# Reading the surface of a HicA family toxin

An arginine stands on a strand of the target, offering a positive charge, hydrogen-bond donors and a long stem to pack against. Around it lie loops and a helix rich in polar side chains. The target is a type II toxin-antitoxin system HicA family toxin from Spirochaetes bacterium GWB1_66_5, and the binder is an 82-residue helical minibinder. Every structure and outcome here is a computed prediction, with no assay behind it.

Target sequence: MSPISRDAIESSLRKKGFRQDDRDHRFYYFFYQNRRSSIRTKISTGTHYKDYSDKLLKSMKTQLHMPSTKDLKDFLICTKSEEEYINILQNDGIIT

Starting binder: SEEEDLLRQLRASMEVMNELLNEYADLKEEDSEESRQAAARIADRLLDMARTVERRGRRLARINPEAARRFFRGVQYIRGSL

Folding the sequences together gives this model.
Amino acid sequence: MSPISRDAIESSLRKKGFRQDDRDHRFYYFFYQNRRSSIRTKISTGTHYKDYSDKLLKSMKTQLHMPSTKDLKDFLICTKSEEEYINILQNDGIIT
Amino acid sequence: SEEEDLLRQLRASMEVMNELLNEYADLKEEDSEESRQAAARIADRLLDMARTVERRGRRLARINPEAARRFFRGVQYIRGSL
């Protein structure tokens, strides 16, 4: 399993409609139609969290409501689009 | 209307359940007895809420089955994450 760097994750999230929370910079919230959704992920900090392991990716997959870790990785490496993510959330009643 | 009330209630419930699932996922990253017990309590709350959402979803399905299917899928995802 190839880990994904924390910096790459944060960069991808910013490109995909996530915004870092102003009050606690560990959190990224998904915004849809200029409204903050209940979808968020917590980015682990500190030097031992430079690369995300499978355990951390499983937690992020759950927080981002992804069907699988593979779907999450495809999203983070930009092969799965923000539009595809919006459809997943709509189909599961998370956003309208 | 009954449909509007059910949609409002289901959307609010999914928001709360998603917030709880976020906490559950955070706790599962920790390796302590205390965090395991806290995660288990949240999982129990999520299962109770899932039953309520499923019950209301069945009522919605009689009026708007497409919308109900989306909530059922969301609850099934949450159950599968526990």

That arginine is the target's Arg40. The binder's first helix runs past it and the target's Ser38, Ser59, Thr62 and Gln63, while its third helix meets the target around His65 and Asp92. Each mutant carries one edit to the binder and is compared with the template, the best design so far.

## Where the two helices meet the target

What happens if we change asparagine 22 to aspartate, in the first helix?

Result: The mutant is a much poorer predicted binder. Asn22 rests against the target's Arg40, and its backbone hydrogen-bonds to the target's Gln63. With aspartate, the complex cannot be modelled reliably. An acid near an arginine sounds attractive, but this spot may need a neutral side chain.

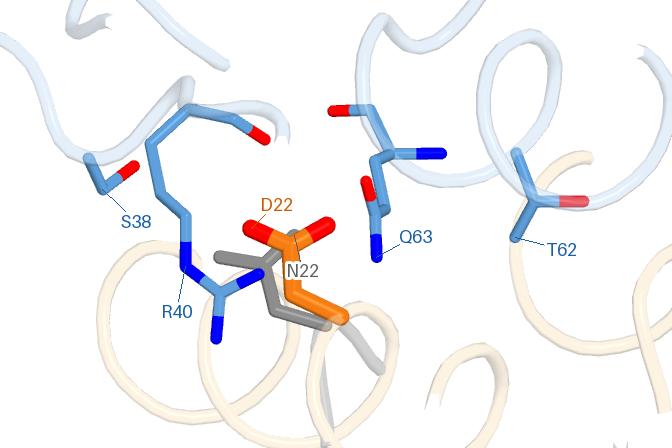
Asparagine 22 to aspartate, overlaid on the template's pose near the target's Arg40 and Gln63, with the old side chain gray, the new one orange and target residues blue. Each close-up shows one of several predicted models, with close polar atoms joined by dashes; the text follows the consensus of the predictions, so the two can differ.

In the third helix, what about tyrosine 77 to methionine?

Result: This too is a far poorer predicted binder. Tyr77 hydrogen-bonds to the target's backbone at Lys61 and Met66 and lies against its His65 and Met66. Methionine has neither ring nor hydroxyl, and no dependable pose emerges.

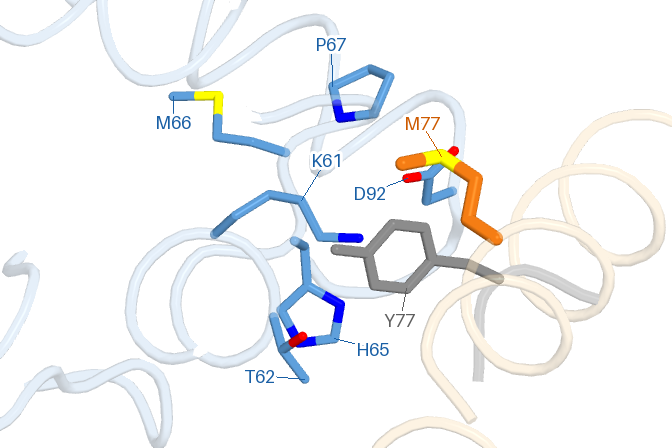
Tyrosine 77 to methionine, among the target's Lys61, His65 and Met66.

And tyrosine 77 to leucine?

Result: Again we get a much poorer predicted binder, with an uncertain pose. Leucine is hydrophobic, but its side chain cannot hydrogen-bond to the target's backbone. Greasy bulk alone seems insufficient here.

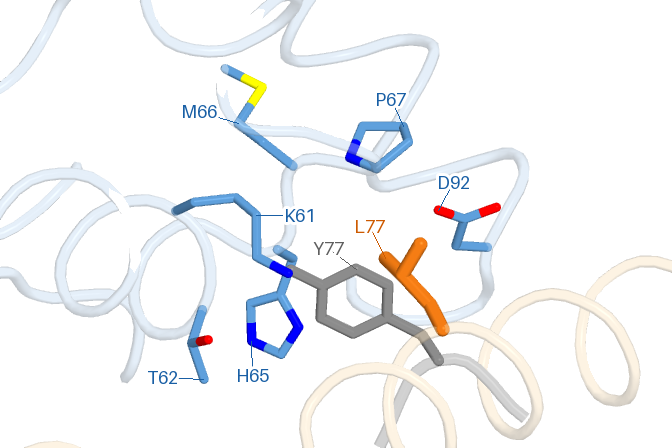
Tyrosine 77 to leucine, with the target's Lys61, His65 and Met66.

## Along the first helix

How does asparagine 22 to glutamine fare?

Result: It makes a far poorer predicted binder. Gln22 touches the target's Arg40 and Gln63 and hydrogen-bonds to the backbone of both, but the bond from the binder's own backbone to Gln63 is gone. The extra methylene may disturb how the helix sits.

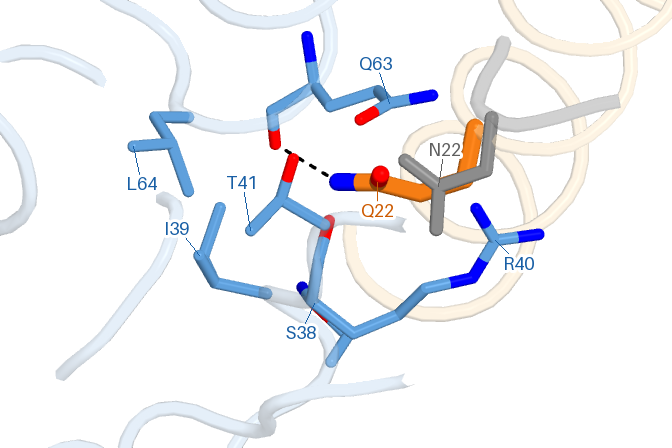
Asparagine 22 to glutamine, beside the target's Arg40 and Gln63.

One position along, what does glutamate 23 to isoleucine do?

Result: The mutant is a poorer predicted binder. Both side chains only graze the target's Arg40, while the binder's Asn18 loses a hydrogen bond to the target's Ser38. Removing negative charge near the arginine may contribute, though the local contacts do not settle it.

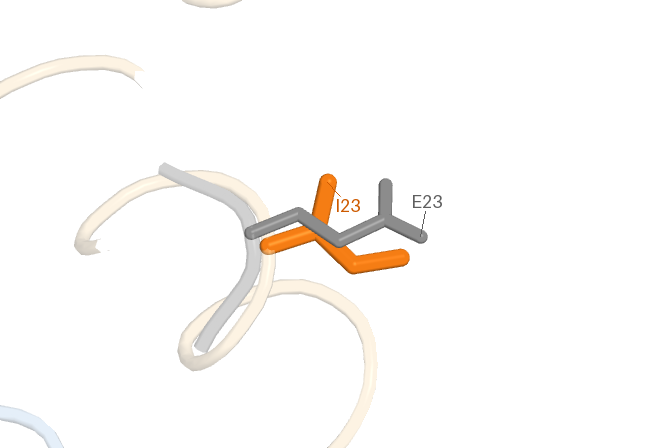
Glutamate 23 to isoleucine, with no target residue near enough to be drawn.

What should we expect from alanine 25 to glutamate?

Result: This is a better predicted binder, and it becomes the template. Ala25 touches the target's Thr62 and Gln63 and bonds through its backbone to the target's Ser59. Glu25 keeps the packing and bonds to Ser59 through its side chain, although the binder's Glu29 stops packing on that serine. Perhaps alanine leaves space unfilled.

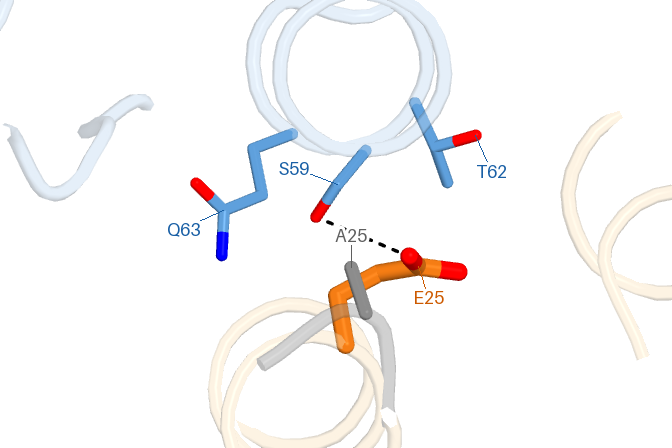
Alanine 25 to glutamate, facing the target's Ser59, Thr62 and Gln63.

From there, what about glutamate 25 to valine?

Result: The mutant is a better predicted binder again, so valine is carried forward. The hydrogen bond to the target's Ser59 goes, but Val25 nestles against Ser59, Thr62 and Gln63, and the binder's Glu29 regains its packing on the serine. A snug fit appears to matter more than that bond: even polar side chains offer carbon surface to lean on.

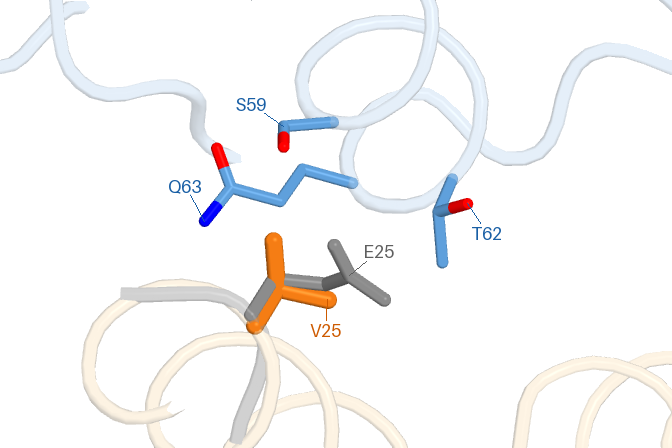
Glutamate 25 to valine, against the target's Ser59, Thr62 and Gln63.

With Val25 in place, how does asparagine 22 to aspartate behave?

Result: It is still a far poorer predicted binder. In this template, Asn22 also hydrogen-bonds to the backbone of the target's Ser38. Aspartate lacks the amide's donor and adds a charge, and once more the binder finds no trustworthy placement.

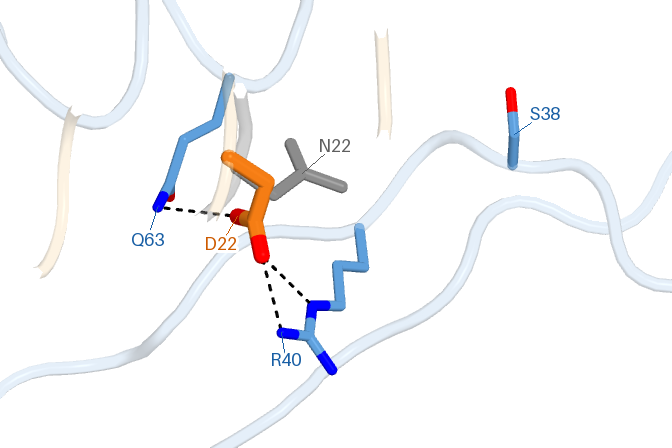
Asparagine 22 to aspartate, near the target's Ser38, Arg40 and Gln63.

## The third helix and the target's loops

What follows from arginine 70 to glutamate?

Result: A much poorer predicted binder. Either side chain touches the target's Asn91, and the binder's Asn18 even gains contact with the target's His65, so the contacts do not explain the drop. One possibility is that the reversed charge sits badly near the target's Asp92.

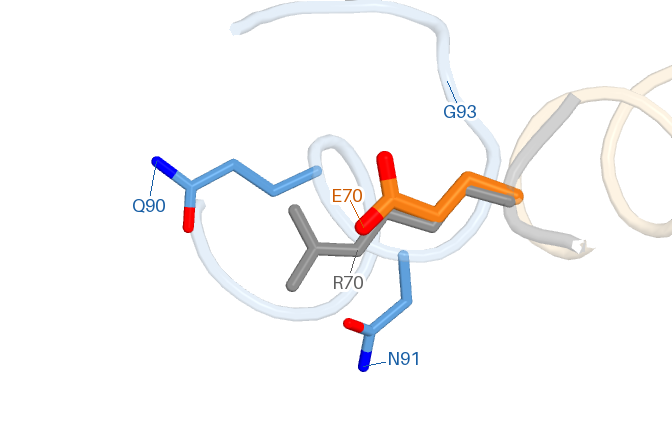
Arginine 70 to glutamate, by the target's Gln90, Asn91 and Gly93.

Where does tyrosine 77 to aspartate leave us?

Result: With a far poorer predicted binder, for which no convincing complex forms. Aspartate is short and charged, a poor partner for the target's backbone carbonyls. Taken with methionine and leucine, it suggests that this position needs tyrosine's combination of ring, reach and hydroxyl.

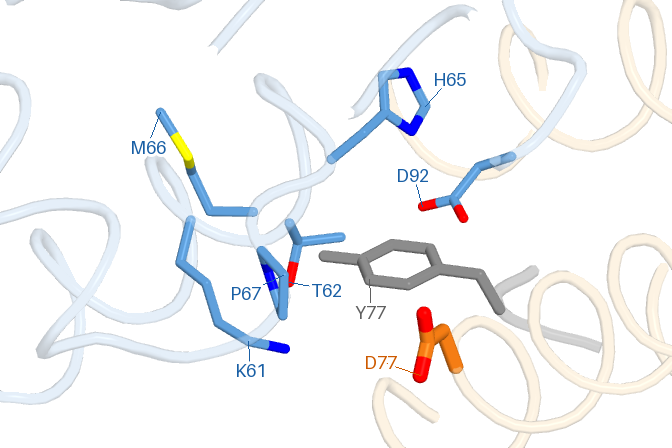
Tyrosine 77 to aspartate, near the target's Lys61, His65 and Met66.

## Around the target's Ser38, Arg40 and Gln63

Back in the first helix, what does asparagine 18 to glutamine bring?

Result: The mutant is a better predicted binder and takes over as the template. Asn18 hydrogen-bonds to the side chain and backbone of the target's Ser38. Gln18 instead lies along the target's Ser38 and Ile39 and bonds to the backbone of its Gln63. The binder's Met14 also comes to rest on the target's Gly93, and its Tyr77 on the target's Lys61. The longer amide plausibly bridges two parts of the site.

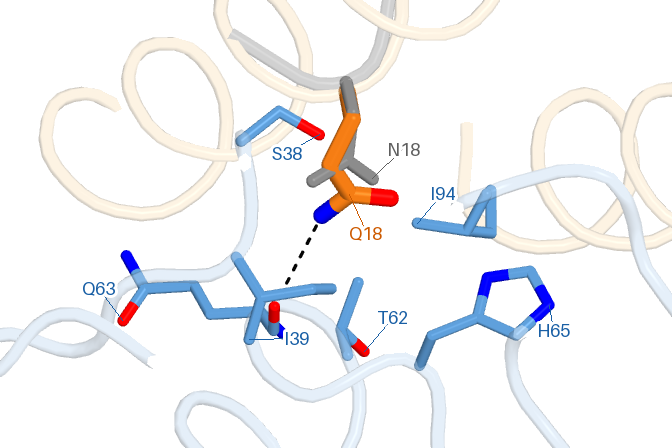
Asparagine 18 to glutamine, among the target's Ser38, Ile39 and Gln63.

On this template, what about asparagine 22 to glutamate?

Result: It is a much poorer predicted binder. Glu22 forms a salt bridge with the target's Arg40 and bonds to its backbone, but gives up asparagine's hydrogen bonds to the target's Ser38 and Gln63. The binder's Tyr77 also loses its packing on the target's Lys61. A salt bridge apparently cannot make up for a poor fit.

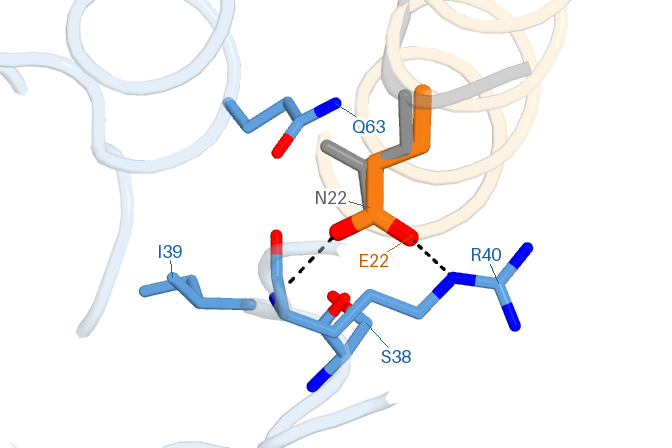
Asparagine 22 to glutamate, with the target's Ser38, Arg40 and Gln63.

A helical turn away, how does aspartate 26 to glutamine fare?

Result: This mutant is a far poorer predicted binder. Asp26 makes a salt bridge with the target's Arg40 and a hydrogen bond with its Gln63. Gln26 does neither, touching the target's Lys42 instead, and the binder's Asn22 loses its backbone bond to Gln63. New contacts from the binder's Gln18 to the target's His65 and Ile94 do not seem to compensate.

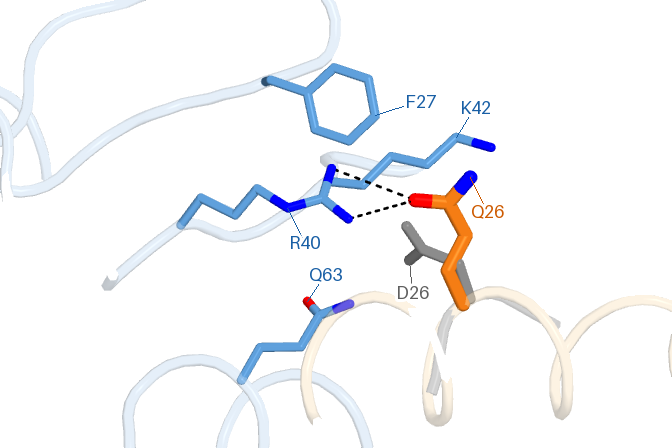
Aspartate 26 to glutamine, near the target's Arg40, Lys42 and Gln63.

And aspartate 26 to serine?

Result: Another much poorer predicted binder. Ser26 keeps a hydrogen bond to the target's Gln63 but cannot form the salt bridge with its Arg40. That points to the negative charge as the important feature.

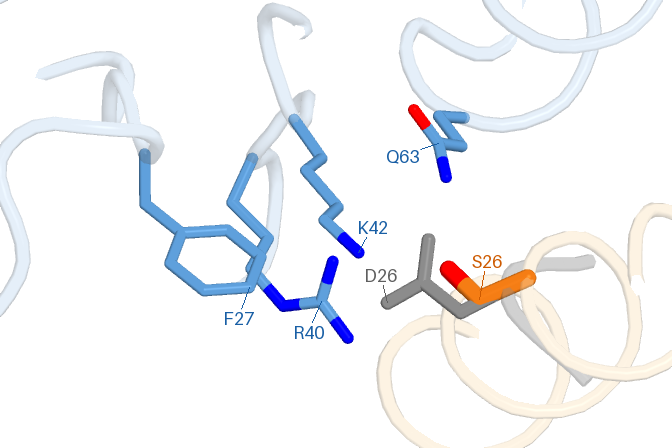
Aspartate 26 to serine, beside the target's Arg40 and Gln63.

With Gln18 and Val25 both present, what does asparagine 22 to glutamine do?

Result: It remains a far poorer predicted binder. Gln22 bonds to the target's backbone at Ser38 and Arg40 and touches its Ile39, Arg40 and Gln63. Yet the binder's backbone bond to Gln63 disappears again, and its Gln18 no longer packs on Ser38. Added contacts may count for little when a side chain is too long for its place.

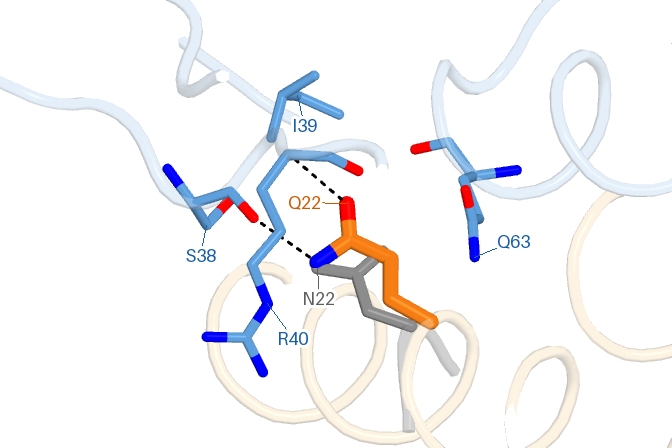
Asparagine 22 to glutamine, among the target's Ser38, Ile39, Arg40 and Gln63.

What happens with aspartate 26 to lysine?

Result: The mutant is a much poorer predicted binder, and its placement is unresolved. Lysine removes the salt bridge and would put positive charge near the target's Arg40 and Lys42. Repulsion is a likely addition to the loss already seen with neutral side chains.

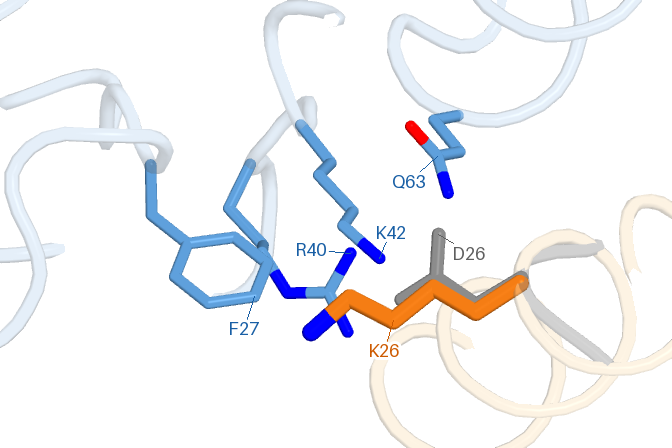
Aspartate 26 to lysine, overlaid on the template's pose by the target's Arg40 and Lys42.

## Near the target's Thr62, Gln63 and His65

In the third helix, what about glycine 74 to lysine?

Result: We get a far poorer predicted binder. Gly74 only brushes the target's His65 and Asp92. Lys74 packs against the target's His65 and Ile94, but the binder's Met14 and Phe71 lose contact with the target's Gly93, and its Tyr77 stops packing on the target's Lys61. The long side chain may prop the surfaces apart.

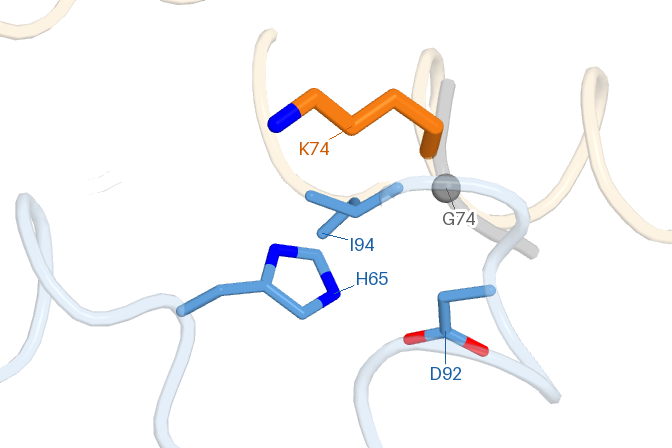
Glycine 74 to lysine, with the target's His65, Asp92 and Ile94.

How does asparagine 22 to threonine compare?

Result: It is a comparable predicted binder, and the template keeps asparagine. Thr22 loses the hydrogen bond to the target's Ser38, but touches its Arg40 and Gln63 and preserves the binder's backbone bond to Gln63. Across the variants here, being short and uncharged seems to matter more than being an amide.

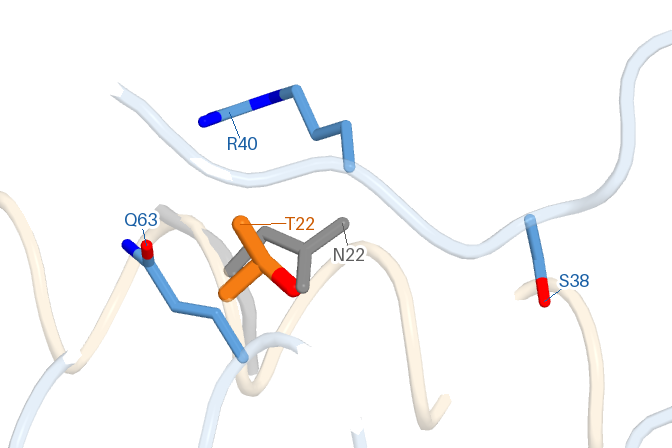
Asparagine 22 to threonine, near the target's Ser38, Arg40 and Gln63.

Near the binder's C-terminus, what does serine 81 to asparagine change?

Result: The mutant is neither a better nor a poorer predicted binder to any clear degree, so serine stays. Ser81 scarcely reaches the target's Thr62, whereas Asn81 packs on it and hydrogen-bonds to both it and the target's Lys61. The binder's Gln18 gains a bond to the target's His65, while its Tyr77 stops packing on Lys61. Bonds at an exposed edge may do little more than replace bonds to water.

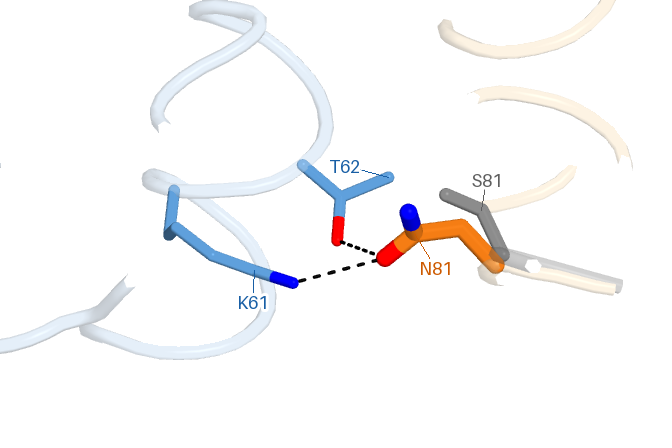
Serine 81 to asparagine, beside the target's Lys61 and Thr62.

## The whole interface

The best design carries asparagine 18 to glutamine and alanine 25 to valine, the latter reached by way of glutamate. It is a far better predicted binder than the start, and its interface is modelled with confidence.

Final binder: SEEEDLLRQLRASMEVMQELLNEYVDLKEEDSEESRQAAARIADRLLDMARTVERRGRRLARINPEAARRFFRGVQYIRGSL

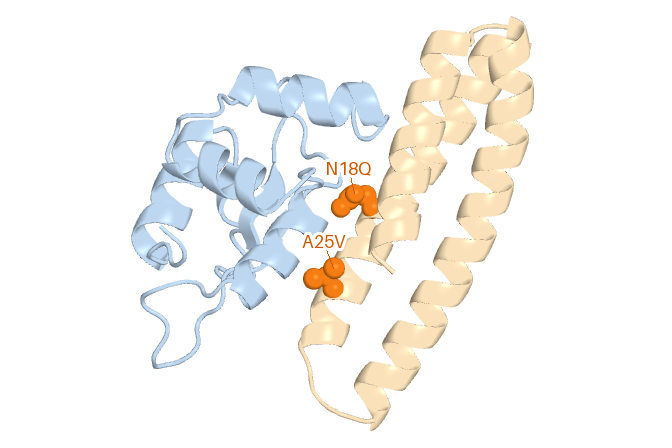
The final complex, with the target pale blue, the binder pale orange and the side chains that differ from the start as orange spheres.

So what does this target want? On the binder's first helix, the predictions favor glutamine at 18, reaching from the target's Ser38 and Ile39 to the backbone of its Gln63. They favor a short, neutral asparagine or threonine at 22, a compact valine at 25 against the target's Ser59, Thr62 and Gln63, and aspartate at 26 to pair with its Arg40. Glutamate is preferred to isoleucine at 23.

On the third helix, they favor tyrosine at 77, bonded to the target's backbone, with glycine at 74 and arginine at 70. The binder's Arg73 also forms a salt bridge with the target's Asp92, though no mutant tests it.

The predictions argue against acids or longer side chains at 22, losing the negative charge at 26, an acid at 70, lysine's bulk at 74, and giving up the tyrosine at 77. Throughout, they favor side chains whose length and charge suit their place over those that simply add contacts.